Replacements in a nanobody designed against a DUF5713 family protein

Target, a bacterial DUF5713 family protein: MCNFLVDKCKAIFLNVCERIEQEKPQNLDKLYAITHEATEQINDLQDEFDENDSEIETVARDCFGTTMYFIAQTYGFEDADIEELIAPRDW

Starting nanobody, numbered sequentially along the chain: EVQLVESGGGLVQPGGSLRLSCAASGRTDDNFLSGWFRQAPGKGRELVASILIYLDVTYYPDSVEGRFTISRDNAKRMVYLQMNSLRAEDTAVYYCAARELDSGGKGYRYWGQGTQVTVSS

Predicted complex (target, then binder):
Amino acid sequence: MCNFLVDKCKAIFLNVCERIEQEKPQNLDKLYAITHEATEQINDLQDEFDENDSEIETVARDCFGTTMYFIAQTYGFEDADIEELIAPRDW
Amino acid sequence: EVQLVESGGGLVQPGGSLRLSCAASGRTDDNFLSGWFRQAPGKGRELVASILIYLDVTYYPDSVEGRFTISRDNAKRMVYLQMNSLRAEDTAVYYCAARELDSGGKGYRYWGQGTQVTVSS
């Protein structure tokens, strides 16, 4: 397990949670704007995953989508679509 | 499969407190999302608290924020709902729900049978 990369991804996800709490998006389009920016930050971490551990890269990709979806569910966005939440992903 | 059992419901006066417990049994590894819902007579089921365990993040709707607290005891496989400053409108059947990390599926997968909370003078 690569704790440094996990910590960086966790910080991005915690920022999504903080933005939702601060901005209080009232519809899915506003939620997606927040998660798209976070997805772009995850895109930027691709090279760091390659440098540290290629095996974690595959597992981490599966976790990113699931985590973003669970964040949406946590905040009561039951109709959020996982493909929309992470639409700008390059992973 | 996961089974969830709620307990701690009952009759309480307005302004009082109750603590609900949700015991999980069965295959309980990798449970990432837990929540409490309530359903009053003639109304739909509504979320009143959730916790995303991976990030240790909680959420409450405005109707209960500041009065309800969700928490977890990983060692005991328990999730709790502390309800303070209870009001007549909090009267409902309360359900715990969970979603574990697995392939497929949407929303909360596992649900308890419910425990009645009645707030009455």

All structures and outcomes here are computed predictions, and none comes from an assay.

Trial 1. Phe32Val in CDR1 with Tyr59Phe in CDR2: a predicted worse binder than the starting design, which remains the current lead. In that design, Phe32 rests on the target's Phe70, and Tyr59 lies against the target's Thr74 and Tyr75. The replacements remove an aromatic ring and a hydroxyl, respectively. The variant cannot be placed reliably, so the contacts do not show which loss matters.

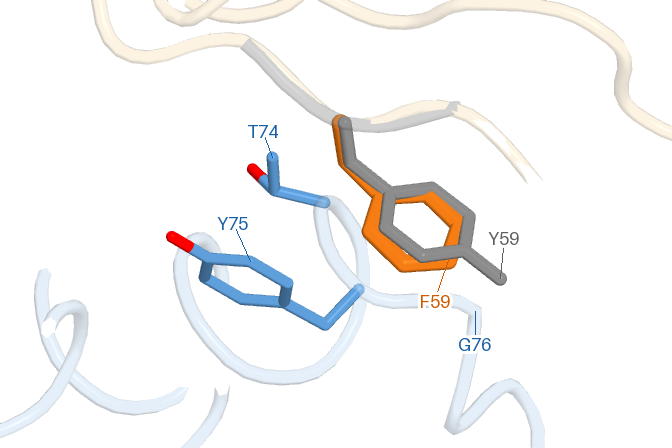
Tyr59Phe, overlaid on the earlier pose near target Thr74, Tyr75 and Gly76, with the old side chain gray, the new one orange and target residues blue. Only one of the repeated predictions is pictured each time, with dashes for its possible hydrogen bonds; the text goes by what most predictions agree on, which may be fewer bonds.

Trial 2. In models of the complex, the variant with Tyr54Ser in CDR2 and Lys106Ser in CDR3 binds less favorably than the current lead and is set aside. Tyr54 originally touches the target's Thr67, and Lys106 the target's Tyr69. Serine may be too short to preserve one or both contacts, but the variant has no dependable pose in which to check this.

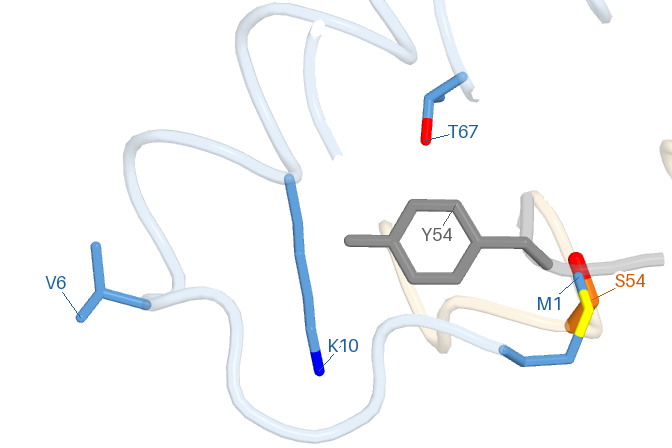
Tyr54Ser, with target Met1, Val6, Lys10 and Thr67.

Trial 3. Val57Arg, in CDR2, seems to help predicted binding and enters the current lead. Valine contacts the target's Cys17 and Tyr75. Arginine instead lies along the target's Leu14 and Cys17 and forms a salt bridge with Glu21 on the same helix. Its hydrocarbon stem can cover nonpolar surface while its charged tip reaches the acid, which probably explains the gain. Binder Lys106 loses its packing against target Tyr69, yet the design still improves.

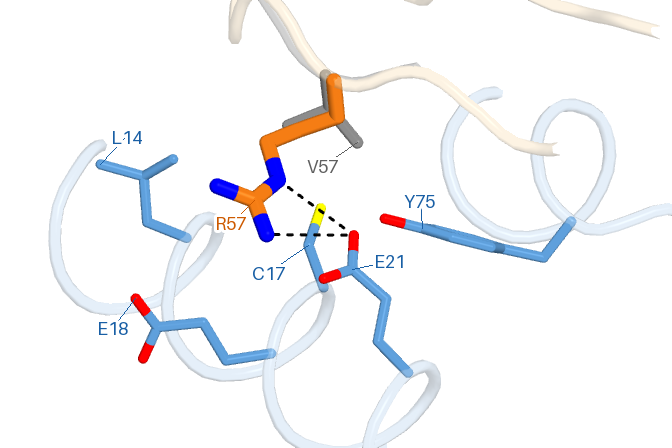
Val57Arg, with target Leu14, Cys17, Glu18, Glu21 and Tyr75.

Trial 4. If we introduce Ser50Gln and Leu52Tyr in CDR2, we expect much looser binding, and neither is kept. In the current lead, Ser50 sits against the target's Thr74 and hydrogen-bonds to its backbone, while Leu52 nestles among the target's Phe70, Ile71 and Thr74. Both replacements are larger and may crowd this closely fitted spot. That remains an inference, because the variant's placement is uncertain.

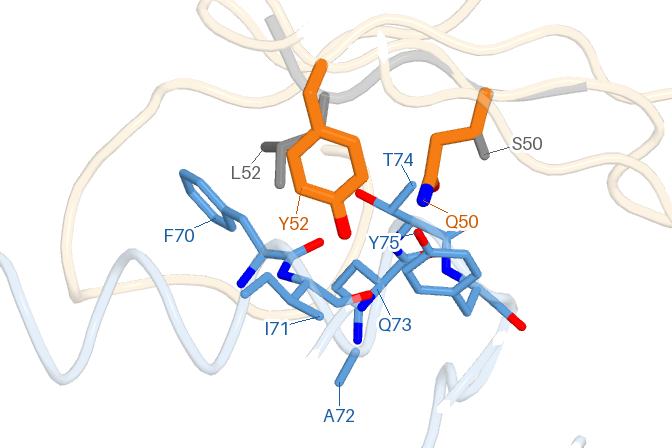
Leu52Tyr and Ser50Gln, overlaid on the earlier pose, with target residues Phe70 through Tyr75.

Trial 5. The variant with Phe32Tyr and Arg57Ala is likely to bind the target less avidly than the current lead, which stands. Tyr32 fails to maintain the contact that phenylalanine makes with target Phe70. Ala57 touches target Tyr75 but gives up the packing on target Leu14 and Cys17 and the salt bridge to Glu21. Losing that bridge plausibly contributes, although both replacements remove contacts.

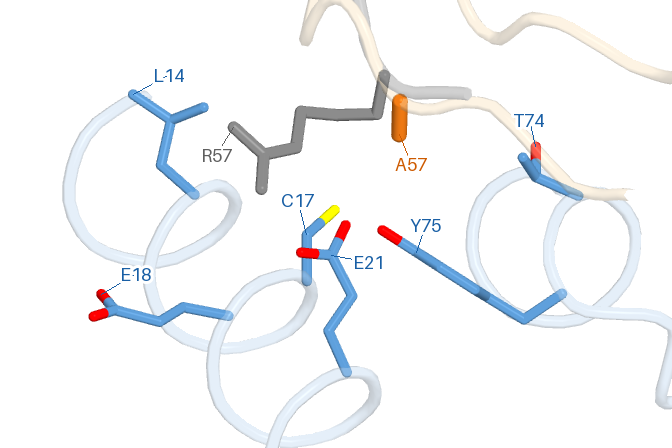
Arg57Ala, with target Leu14, Cys17, Glu18, Glu21, Thr74 and Tyr75.

Trial 6. Phe32Met in CDR1 with Arg99Ala in CDR3: a much better binder by prediction, and the pair joins Arg57 in the current lead. Both positions contact the target's Phe70 before and after. The new interaction lies elsewhere, in a backbone hydrogen bond from binder Gly105 to target Tyr69. Flexible methionine and small, uncharged alanine may accommodate the Phe70 ring more easily and let CDR3 settle, but their contributions cannot be separated.

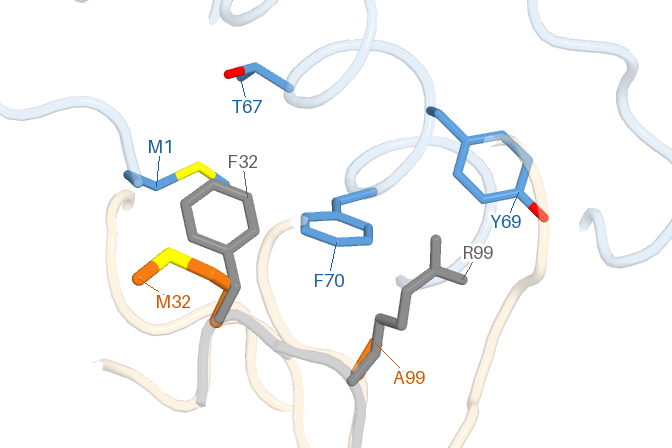
Arg99Ala and Phe32Met, with target Met1, Thr67, Tyr69 and Phe70.

Trial 7. In the computed complex, the variant with Glu100Asp and Gly105Ser, both in CDR3, binds about as favorably as the current lead and is not adopted. Either acid at position 100 only grazes target Phe70. Ser105 preserves the backbone hydrogen bond to target Tyr69 and adds packing against that residue and target Ile82. Meanwhile, binder Leu101 loses contact with target Thr66, which may offset the addition.

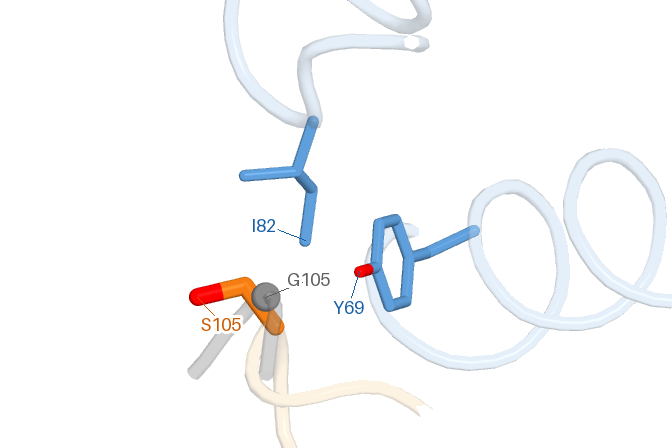
Gly105Ser, with target Tyr69 and Ile82.

Trial 8. Leu33Val in CDR1 with Arg57Tyr in CDR2 appears to hurt predicted binding severely, so the current lead is unchanged. Leu33 spans the target's Phe70, Gln73 and Thr74, whereas Val33 reaches only Phe70. Tyr57 lies on target Leu14 and Cys17 and hydrogen-bonds to target Glu21 and Tyr75, but cannot supply arginine's salt bridge. The nanobody shifts: Leu101 and Tyr108 meet target Phe70, but Ser50 releases target Thr74 and Leu52 leaves target Ile71. The new contacts apparently do not compensate for the disturbed CDR2 fit.

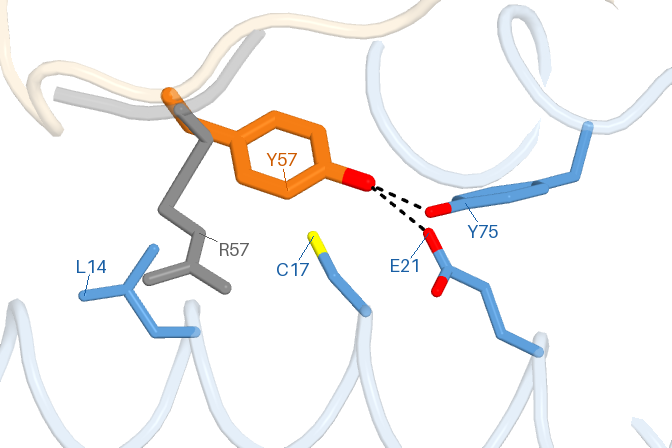
Arg57Tyr, with the earlier binder overlaid on the new pose, beside target Leu14, Cys17, Glu21 and Tyr75.

Trial 9. If we introduce Leu33Val with Gly105Leu, the models show tighter binding, and both pass into the current lead. Val33 holds on to target Phe70 and Thr74, though not Gln73. Leu105 retains glycine's backbone hydrogen bond to target Tyr69 and adds a nonpolar side chain against target Tyr69, Phe70 and Ile82. Covering this hydrophobic surface is a plausible source of the gain, although it is not tested alone. Elsewhere, framework Phe37 meets target Glu78, Arg57 packs against target Leu14, and Leu55 withdraws from target Leu14 and Ile71. Since valine is accommodated here, suspicion for trial 8 falls more on Tyr57.

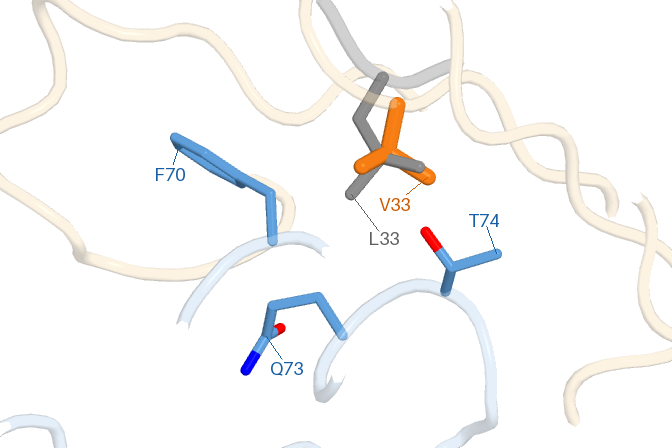
Leu33Val, with target Phe70, Gln73 and Thr74.

Trial 10. The variant with Asp30Asn in CDR1 and Lys106Glu in CDR3 is likely to bind about as well as the current lead, and is not retained. Position 30 has no persistent target contact with either side chain, and position 106 merely brushes target Tyr69 as lysine or glutamate. Their peripheral location probably explains why neutralizing one charge and reversing another has little net effect.

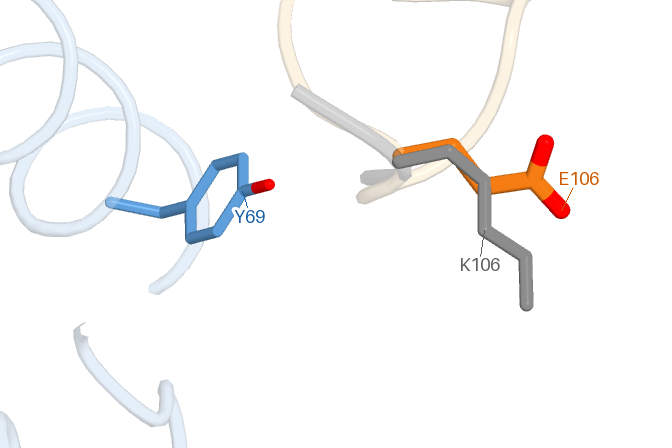
Lys106Glu, with target Tyr69.

Trial 11. Tyr54Phe with Tyr59Leu, both in CDR2: a far worse binder in the predictions, and both tyrosines stay. Tyr54 contacts the target's Lys10 and Thr67, whereas Phe54 lies against the target's nonpolar Val6 and Phe13. Leu59 keeps tyrosine's contacts with target Thr74 and Tyr75 and adds Ile71. The binder moves, and despite a new hydrogen bond from Ser50 to target Thr74, Met32 comes off target Phe70, Val33 off Thr74 and Phe37 off Glu78. One or both tyrosines may help set the binder's orientation, consistent with trials 1 and 2.

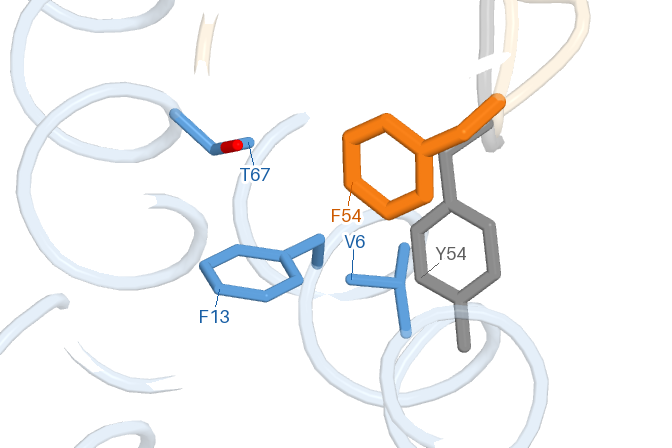
Tyr54Phe, with the earlier binder overlaid on the new pose, beside target Val6, Phe13 and Thr67.

Trial 12. In the modelled complex, the variant with Leu55Met in CDR2 and Tyr108Trp in CDR3 binds less favorably than the current lead and is dropped. Met55 keeps leucine's contacts with target Lys10 and Phe13 and extends to Cys17. Tyr108 skims target Gln73 and Thr74, and Trp108 skims only Gln73. Binder Tyr54 leaves target Thr67 for Val6 and a hydrogen bond to Asp7, while Leu105 loses target Phe70 and Phe37 loses target Glu78. The contacts do not clearly explain the decline, as similar gains and losses could go either way.

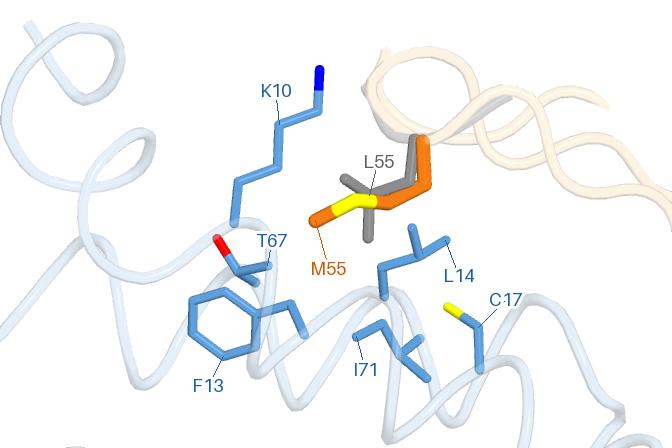
Leu55Met, with target Lys10, Phe13, Leu14, Cys17, Thr67 and Ile71.

Trial 13. Met32Val in CDR1 with Leu101Phe in CDR3 seems to matter little for predicted binding, and the current lead is retained. Val32 stays on target Phe70 and also touches target Met1. Phe101 keeps leucine's contact with target Thr66 and spreads onto the target's Met1, Cys2 and Cys63. Binder Leu105 trades target Phe70 for Thr66, and Phe37 parts from target Glu78. Extra packing near the target's N-terminus thus brings no net benefit, perhaps because these losses balance it.

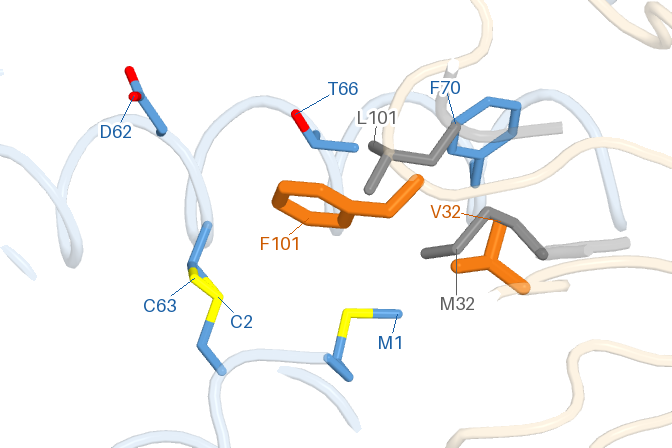
Leu101Phe and Met32Val, with target Met1, Cys2, Asp62, Cys63, Thr66 and Phe70.

Trial 14. If we introduce Glu100Ser alone in CDR3, predicted binding holds steady, and the current lead keeps glutamate. Both side chains have only glancing contact with target Phe70. This single replacement suggests that neither the length nor the negative charge of Glu100 is needed, in agreement with trial 7.

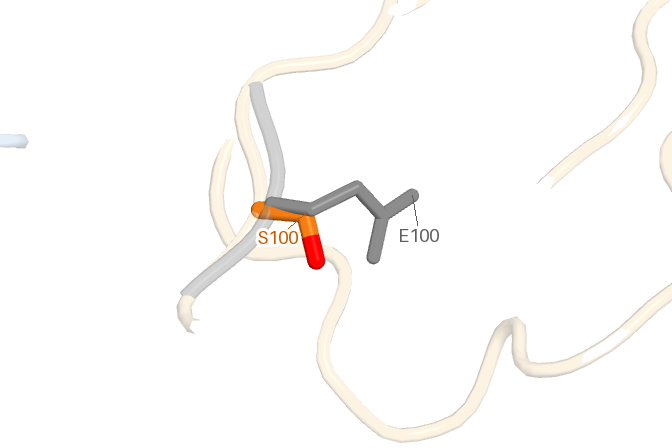
Glu100Ser, with no target residue close enough to be drawn.

Trial 15. The variant with Val33Gly and Glu100Val is likely to bind far less avidly than the current lead and is discarded. Val33 packs against target Phe70 and Thr74, but glycine scarcely reaches Phe70. Position 100 stays marginal, now grazing target Thr66. The pose changes: Met32 gains target Thr66 and Leu55 regains target Leu14 and Ile71, while Ser50 loses both its packing and its hydrogen bond at target Thr74. Given the tolerance of position 100 for aspartate and serine, the missing side chain at 33 is the likelier cause, though an effect of Val100 is not excluded.

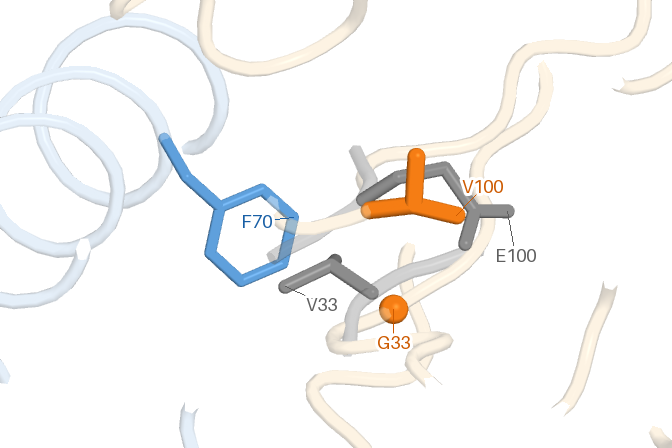
Val33Gly and Glu100Val, with the earlier binder overlaid on the new pose, beside target Phe70.

Trial 16. Ile51Pro with Leu52Ser, both in CDR2: a much worse predicted binder, and neither is carried forward. Position 51 hardly touches target Thr74 in either form, but proline could distort the backbone. Ser52 gives up leucine's packing among target Phe70, Ile71 and Thr74 and instead hydrogen-bonds to target Tyr75. The nanobody repositions, taking Met32 off target Phe70, Val33 off Thr74 and Leu55 off Lys10. Together with trial 4, this suggests that position 52 suits a medium-sized nonpolar residue, although neither trial changes it alone.

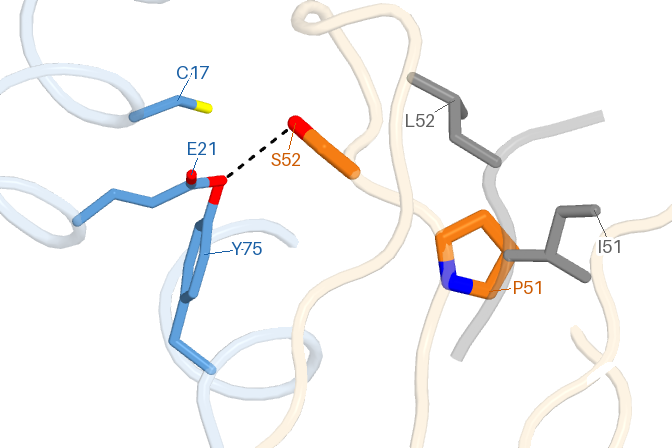
Leu52Ser and Ile51Pro, with the earlier binder overlaid on the new pose, beside target Cys17, Glu21 and Tyr75.

The best design overall is that of trial 9, carrying Phe32Met, Leu33Val, Val57Arg, Arg99Ala and Gly105Leu. It is predicted to bind far better than the starting nanobody, with a confidently modelled interface.

Final nanobody: EVQLVESGGGLVQPGGSLRLSCAASGRTDDNMVSGWFRQAPGKGRELVASILIYLDRTYYPDSVEGRFTISRDNAKRMVYLQMNSLRAEDTAVYYCAAAELDSGLKGYRYWGQGTQVTVSS

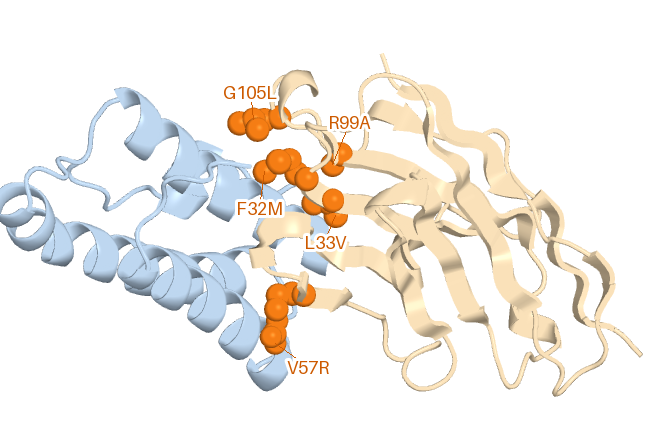
The final complex, with the target pale blue, the binder pale orange and side chains that differ from the start shown as orange spheres.

The predictions favor a binder that covers the target's helical surface around Phe70, Ile71 and Thr74 with nonpolar side chains of modest size: methionine or valine at 32, valine or leucine at 33, leucine at 52 and alanine at 99. Small Ser50 supplies a hydrogen bond to the backbone of target Thr74, and Tyr59 lies against target Thr74 and Tyr75. In CDR3, Leu105 covers target Tyr69, Phe70 and Ile82, while the backbones of Leu105 and Gly107 hydrogen-bond to Tyr69. Along the target's Lys10-to-Glu21 helix, the models favor Tyr54, Leu55 and a long, positive side chain at 57. Arg57, which pairs with target Glu21, is the only improvement shown by a single replacement. Framework Asp62 forms a further salt bridge with target Lys24, though its importance is untested.

Binder positions 30, 100 and 106 appear to offer little to gain, as does a larger ring at 101. Judging from paired replacements, the predictions argue against enlarging 50 and 52, combining proline at 51 with serine at 52, removing the side chain at 33, replacing the tyrosines at 54 and 59, or giving up the charge at 57. Every variant that visibly shifts the pose is predicted to bind far worse despite its new contacts, so the models favor additions that preserve the fit around target Phe70 and Thr74.